# Mutating a minibinder against an SRPBCC domain-containing protein

The target, an SRPBCC domain-containing protein from Pseudomonadota: MVATTSAAVQRNERTVVITRVFDAPRELVWKAWTDPRHVAQWWGPQGFTNPVCEMDVRPGGALRIVMRAPDGAEHPMRGVFREILEPERLVFIAVAEDENGSPLLEALTTVTFAEQGGKTKLNVHARAVGLAVVAERMLEGMQAGWTQSLERLEAHMAGA

The starting binder, 63 residues long: VRYRSDRQRESVEAYRAFFVEELGFDDEELLDAPFEELLEDYPGDELNPYELARIYAVLRAAR

Predicted complex (target, then binder):
């Protein structure tokens, strides 16, 4: 086994797993994840807006989100839904792109929604692989990015 | 604070303004934060979403 090859693969990959309980019925949390009008309100780190949010929520359906940063820069991603088991499981793969459409990072995201006493226990499992040199710093920020996005979802569900 | 370009300066200033105006940070919270470290290590004129998320996480943890 060549240790150098293994180390490069390890640096080029990151897995984030977050579990969070939402004070809302599972069907409402599911809708917040699968209706682009909702997703556009909470997707992304603090400070980002989503001027493009297109979702064809079915196996093989397209996903396209463009995030806009506070400085006006836009960050596109494109993907495809792999599994849809309403209201309990959503799987999609997406590629974050640079401004020219070149791939930066690819992630496979699995979201599960479990009922918990009238609330929803959400699990996000995101496994990402860097496709460009800059992706190393992107992978370092994935935990923070997902944490902030789920905080925004919680505020969205509360009507805040 | 040393900027490598006008675009980098504008980007950093927009993010600082957002943190102060919308997230309630004050300038003191931002002076000792990763903004200066980001400027030293920042390879381009704009931050990507993950870099900004990391900066916010660091600033918030320091409160």
């Amino acid at each position: 086994m060549v240790a150098t090859t293994s180390a490069a693969v390890q640096r080029n990959e990151r897995t984030v797993v977050i579990t969070r309980v939402f004070d809302a019925p599972r069907e409402l949390v599911w809708k917040a994840w699968t209706d682009p009008r909702h997703v556009a309100q909470w997707w992304g780190p603090q400070g980002f807006t989503n001027p493009v949010c297109e979702m064809d929520v079915r196996p093989g359906g397209a996903l396209r989100i463009v995030m806009r940063a506070p400085d006006g820069a836009e960050h596109p991603m494109r993907g495809v839904f792999r599994e849809i088991l309403e209201p309990e499981r959503l799987v999609f793969i997406a590629v974050a792109e640079d401004e020219n459409g070149s791939p930066l990072l690819e992630a496979l995201t699995t979201v599960t929604f479990a009922e918990q006493g009238g609330k929803t226990k959400l699990n996000v499992h995101a496994r990402a692989v860097g496709l460009a040199v800059v992706a190393e710093r992107m992978l370092e920020g994935m935990q923070a990015g997902w944490t902030q996005s789920l905080e925004r979802l919680e505020a969205h569900m509360a009507g805040a | 604070v040393r900027y490598r370009s006008d675009r980098q300066r504008e980007s950093v200033e927009a993010y600082r303004a957002f943190f102060v105006e919308e997230l309630g940070f004050d300038d003191e919270e931002l002076l000792d934060a990763p903004f200066e470290e980001l400027l030293e290590d920042y390879p381009g004129d704009e931050l990507n979403p993950y870099e900004l998320a990391r900066i916010y996480a660091v600033l918030r943890a320091a409160r």

The site combined target loops at Pro45–Phe48 and Pro70–Asp71, strand residues Met67, Ala73 and His75, and a helical stretch from Val134 to Glu151. The binder met it mainly through helix 1, helix 4 and the loop preceding helix 4. Nothing was measured at the bench; all structures and effects on binding were model predictions. Each candidate was made from, and compared with, the best design so far, the incumbent.

## E46P

E46P ranked worse than the starting design. The binder's loop residue Glu46 had rested on target Ala73, near the like charge of Glu99. Proline removed that charge but restricts the backbone, which may have cost more; the candidate could not be placed with confidence.

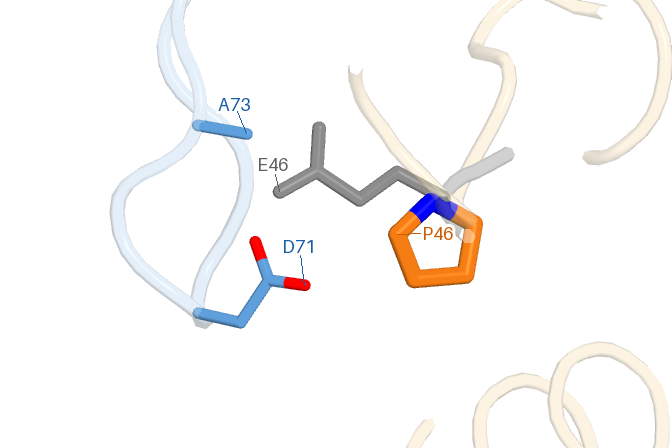
E46P near target Asp71 and Ala73, with the old side chain gray, the new one orange and target residues blue. Each close-up shows one of several predicted models, with close polar atoms joined by dashes; the text counts only contacts that most of the models share.

## A14F/Y15H

With A14F/Y15H, predicted binding was far weaker. In binder helix 1, Ala14 had touched target Asp71, and Tyr15 had covered Pro70 and Asp71. No reliable complex emerged. Phenylalanine may have crowded this loop, or the more polar histidine may have covered it poorly.

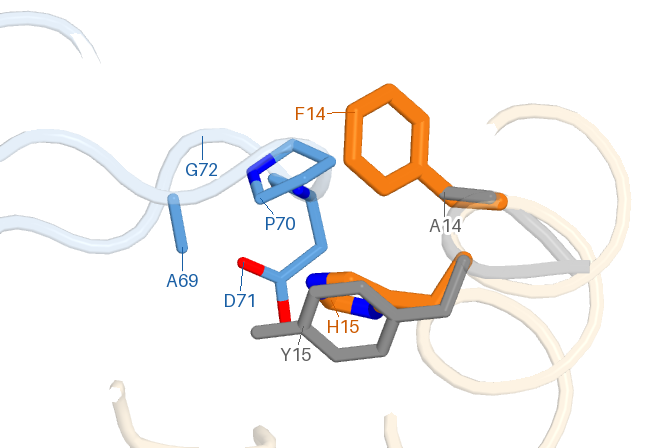
A14F/Y15H laid onto the earlier pose, beside target Pro70 and Asp71.

## F18Y

F18Y left the ranking about level, and the incumbent stayed. Phe18, in binder helix 1, had packed against target Gln46, Gly47 and Pro70. Tyrosine kept the latter two, while binder Leu23 picked up Gln46. The extra hydroxyl seemed tolerated but unrewarded.

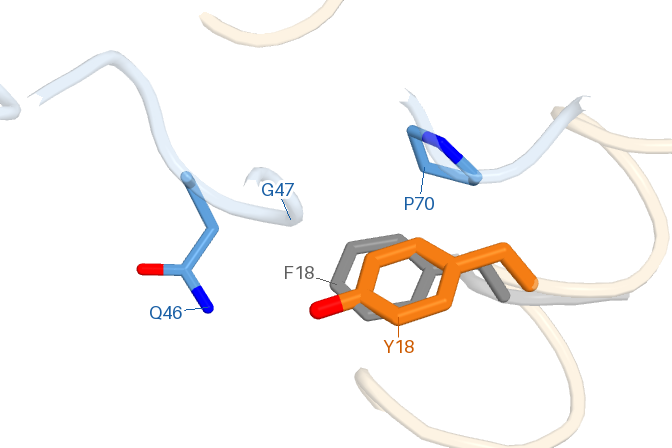
F18Y with target Gln46, Gly47 and Pro70.

## F18I/R54T

The F18I/R54T candidate ranked worse. It gave up the binder's flat ring against target Gly47 and Pro70, and shortened helix 4's Arg54, which had only grazed target Glu140 and Ala144. Its placement was uncertain. Both replacements are β-branched and may have suited their helices poorly.

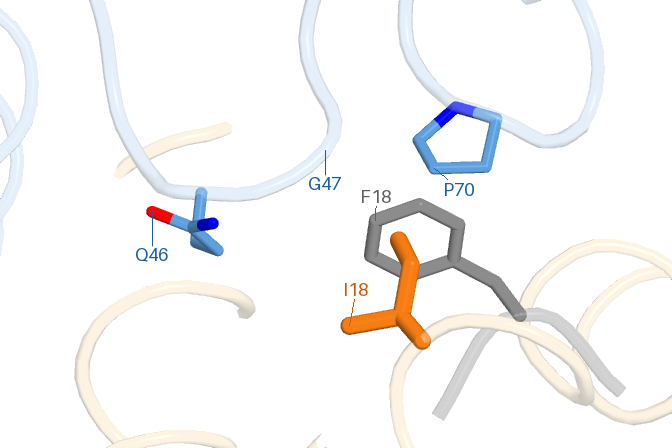
F18I with target Gln46, Gly47 and Pro70.

## P49E/R60Y

P49E/R60Y made predicted binding much weaker. In binder helix 4, Pro49 had nestled among target Pro45, Phe48, Met67 and His75, and Arg60 had formed a salt bridge with Glu151. The binding mode was unresolved, but a charge in that largely nonpolar pocket and the loss of the ion pair were both plausible costs.

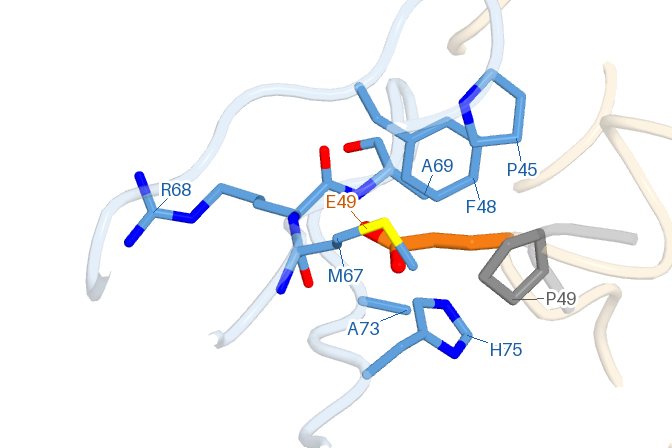
P49E laid onto the earlier pose, among target Pro45, Phe48, Met67 and His75.

## A53Y/A57R

A53Y/A57R ranked below the incumbent. Binder Ala53, in helix 4, had fitted against target Pro45 and Ala144, its backbone hydrogen-bonded to Gln148; Ala57 had just brushed Ala144 and Gln148. The larger side chains yielded no dependable pose, perhaps because the helix lay too close to accommodate them.

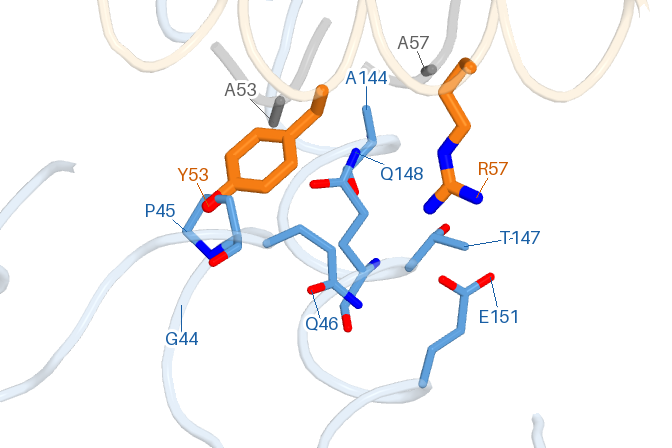
A53Y/A57R laid onto the earlier pose, near target Pro45, Ala144 and Gln148.

## A53K/A57G

For A53K/A57G, the ranking was far worse. The model could not settle on a complex. Lysine, like tyrosine, probably overfilled the space between binder position 53 and target Pro45 and Ala144, although glycine could also have loosened helix 4.

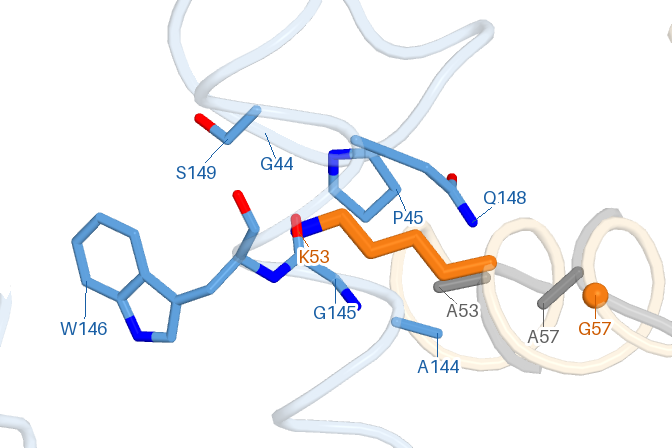
A53K/A57G laid onto the earlier pose, near target Pro45, Ala144 and Gln148.

## Y50L

Y50L sharply weakened predicted binding. Tyr50, in binder helix 4, had lain across target Met138, Gly141 and Met142. Glycine leaves room on a helix for a broad ring, and methionines pack well around aromatics. Leucine, which gave no convincing pose, probably could not fill that surface.

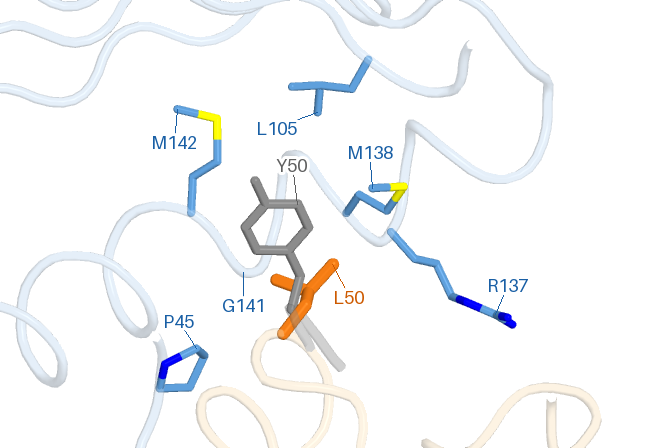
Y50L laid onto the earlier pose, facing target Met138, Gly141 and Met142.

## N48W/Y50F

N48W/Y50F also ranked far worse. The binder's loop residue Asn48 had made only glancing contact with target His75, Val134 and Met138. Phenylalanine preserved the ring at position 50, so either the hydroxyl mattered or tryptophan was too bulky. The uncertain structure could not distinguish these explanations.

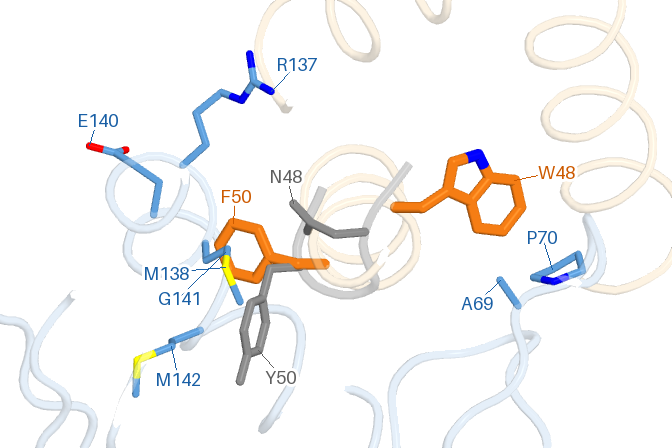
N48W/Y50F laid onto the earlier pose, near target Met138, Gly141 and Met142.

## Y15H

On its own, Y15H gave far weaker predicted binding, with no trustworthy pose. It therefore did harm without A14F. A smaller, more polar ring at binder position 15 apparently made a poor partner for target Pro70 and Asp71.

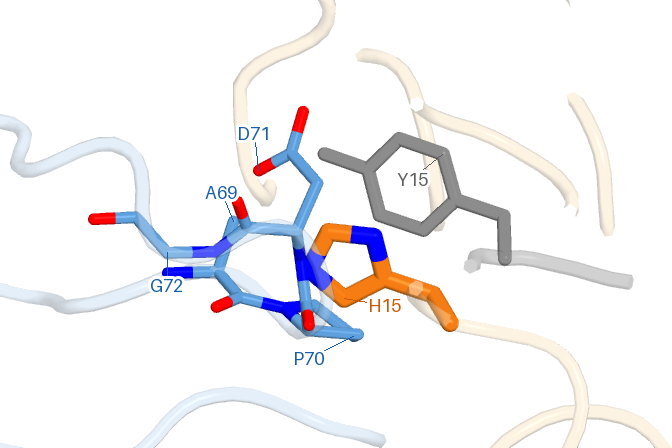
Y15H laid onto the earlier pose, beside target Pro70 and Asp71.

## L47F/Y50N

L47F/Y50N fell far down the ranking. Binder Leu47, in the loop, had skimmed target Asp71 and His75. The complex was poorly defined. Asparagine at binder position 50 presumably left the target's methionines uncovered, though the contribution of L47F was not isolated.

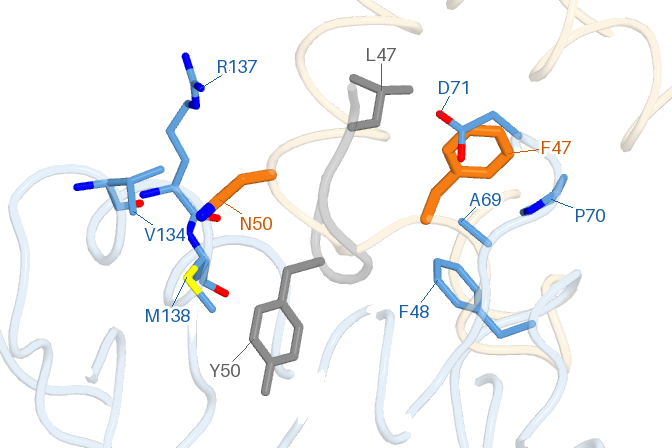
L47F/Y50N laid onto the earlier pose, near target Asp71 and Met138.

## L47D

Predicted binding was much weaker with L47D, and no clear pose formed. Binder Leu47's faint contacts hardly explained so large an effect. It may have supported the binder's own loop, or aspartate may have been repelled by target Asp71.

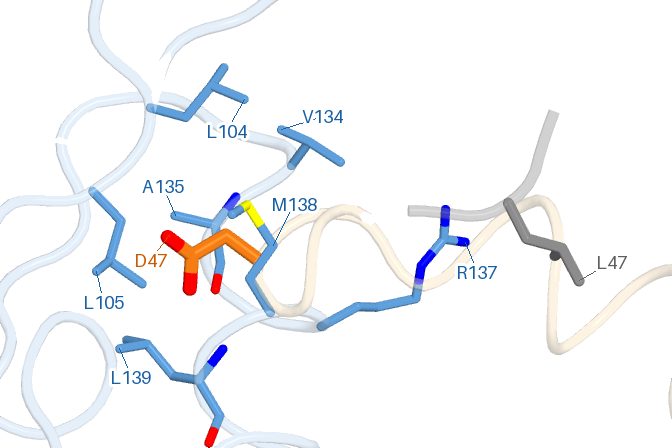
L47D laid onto the earlier pose, with target Leu105, Val134 and Met138.

## L52Y

L52Y ranked better and became the incumbent. Leu52, in binder helix 4, had packed only against target Phe48. Tyrosine kept that contact, reached Pro45 and Gln46, and hydrogen-bonded to the Gln46 backbone. A ring with a polar tip seemed well matched to a loop offering both nonpolar surface and exposed backbone.

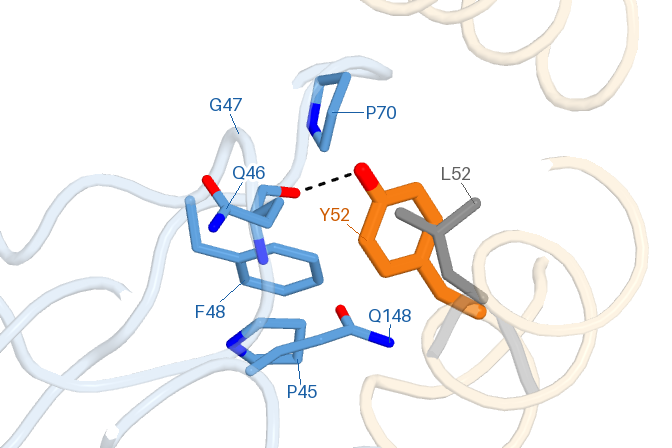
L52Y against target Pro45, Gln46 and Phe48.

## E10R/Y42R

Adding E10R/Y42R strengthened predicted binding, and both were carried forward with L52Y. Binder position 10, in helix 1, had no persistent target contact before or after. In the binder's loop, Tyr42 had leaned on target Arg137, whereas Arg42 merely grazed Val134. Elsewhere, binder Arg7 gained a salt bridge to target Glu99, and binder Glu46 packed against Ala73. The benefit may have been indirect, perhaps from making an acidic binder less negative, and neither mutation could be credited alone.

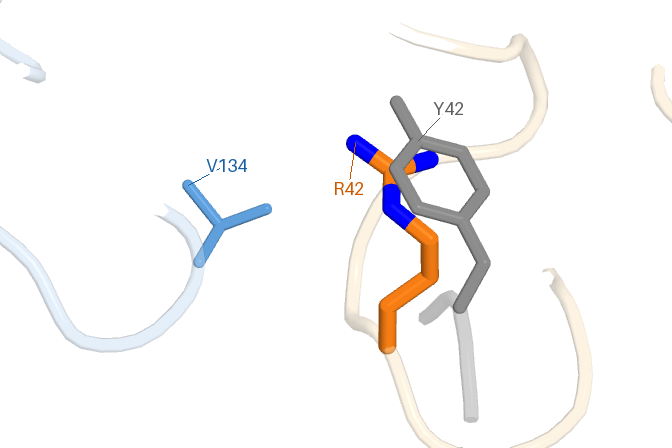
Y42R near target Val134, with the old binder laid onto the new pose.

## E51D

E51D ranked far worse than the new incumbent. Glu51, in binder helix 4, had packed against target Arg137; aspartate kept that contact and added a salt bridge. The contacts thus did not explain the result, though aspartate's lower helix propensity might have contributed.

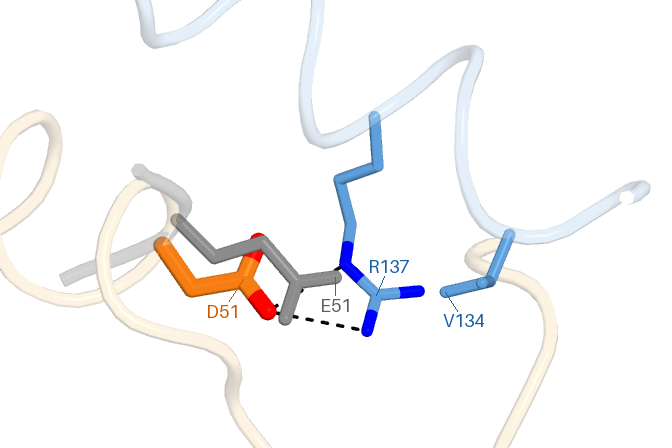
E51D with target Val134 and Arg137.

## F18L/N48R

With F18L/N48R, predicted binding became far weaker. In the incumbent, binder Phe18 had covered target Gly47 and Pro70, and binder Asn48 had packed against Met138. The candidate lacked a credible pose. Losing the ring could have mattered, as could bringing a long cation close to target Arg137.

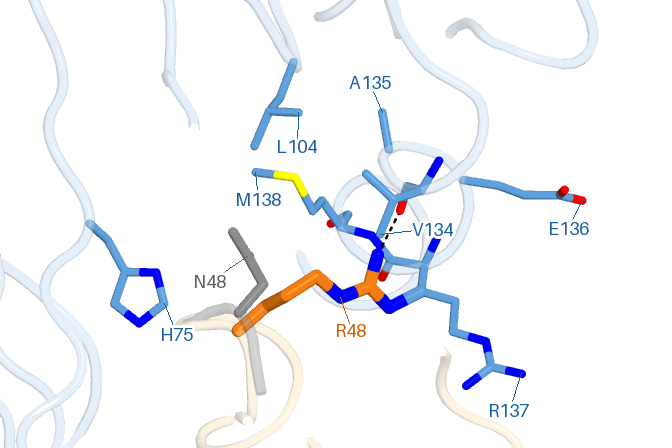
N48R near target His75, Val134, Arg137 and Met138.

## E46P on the updated incumbent

Tried again, E46P still ranked worse. Binder Glu46 had sat near both Asp71 and Glu99 of the target. Proline removed those like-charge approaches and kept the packing on Ala73, so the contacts did not account for the decline. Backbone strain remained a possible cause.

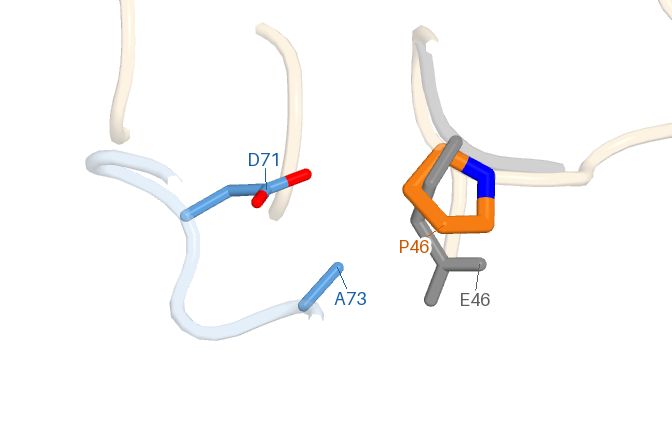
E46P beside target Asp71 and Ala73.

## L47N/R54T

L47N/R54T ranked well below the incumbent, by a large margin. Binder Leu47 had only brushed target His75, and binder Arg54 had skimmed Gly141 and Ala144. With the pose in doubt, disruption of the binder's loop or helix was only a guess, though it fitted the earlier changes at these positions.

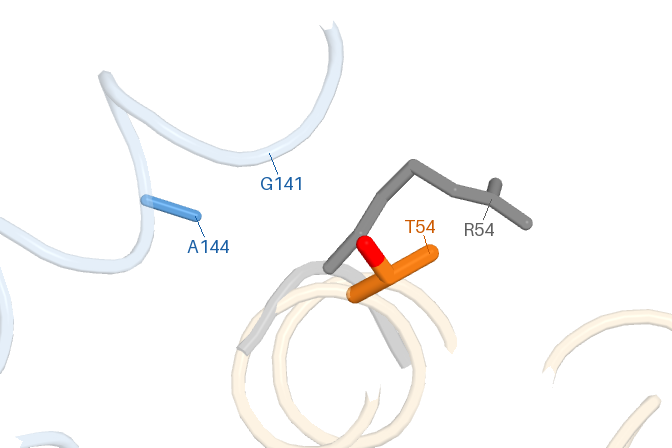
R54T laid onto the earlier pose, near target Gly141 and Ala144.

## Y15L/R54W

Y15L/R54W made predicted binding far stronger and replaced the incumbent. Binder Leu15 kept the contacts with target Pro70 and Asp71, suggesting that nonpolar character mattered more there than a ring. Binder Trp54 only lightly touched target Glu140, Gly141 and Ala144.

Elsewhere, binder Arg42 settled against target Val134, and binder Glu46 was no longer close to Asp71. Binder Tyr52 traded packing on target Gln46 for Pro70, keeping its hydrogen bond. A subtle reseating may have helped, but the contacts explained little of so large a gain, and the mutations were never separated.

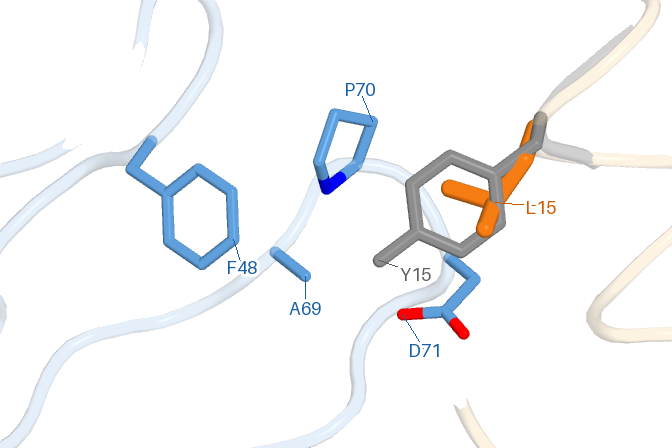
Y15L with target Phe48, Pro70 and Asp71.

## What the target wanted from a binder

The best design carried E10R/Y15L/Y42R/L52Y/R54W, ranked far better than the start and had a confidently predicted interface.

Its sequence: VRYRSDRQRRSVEALRAFFVEELGFDDEELLDAPFEELLEDRPGDELNPYEYAWIYAVLRAAR

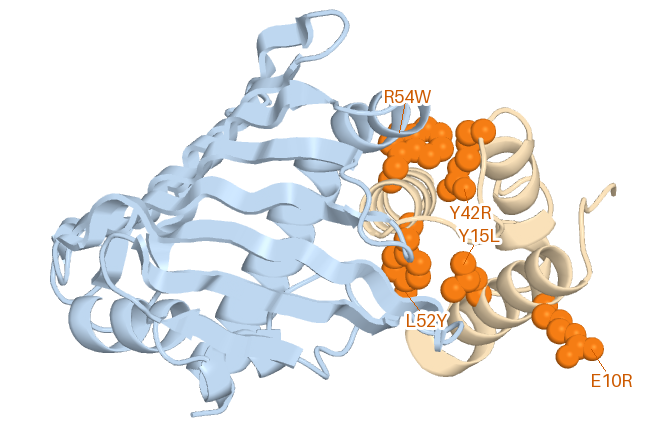
The final complex, target pale blue and binder pale orange, with side chains that differ from the start as orange spheres.

The predictions favored an interface centered on binder helix 4: Pro49 in the pocket by target Phe48 and Met67, Tyr50 over Met138, Gly141 and Met142, Tyr52 reaching the Gln46 backbone, and a small Ala53 against Pro45 and Ala144. Of these, only positions 50 and 52 were tested singly. In helix 1, they favored leucine or tyrosine at 15 and an aromatic ring at 18, both against target Pro70. Around this core, binder Arg7 and Arg60 paired with target Glu99 and Glu151, and binder Ser11 hydrogen-bonded to Asp71. Binder Arg10, Arg42 and Trp54 were supported only as parts of paired mutations.

The clearest binder substitutions to avoid were histidine at 15, proline at 46, aspartate at 47 or 51, and leucine at 50. Paired mutations also cautioned against charge at 49 and bulk at 53. Neither adding a salt bridge nor removing a nearby like charge was enough to guarantee stronger predicted binding.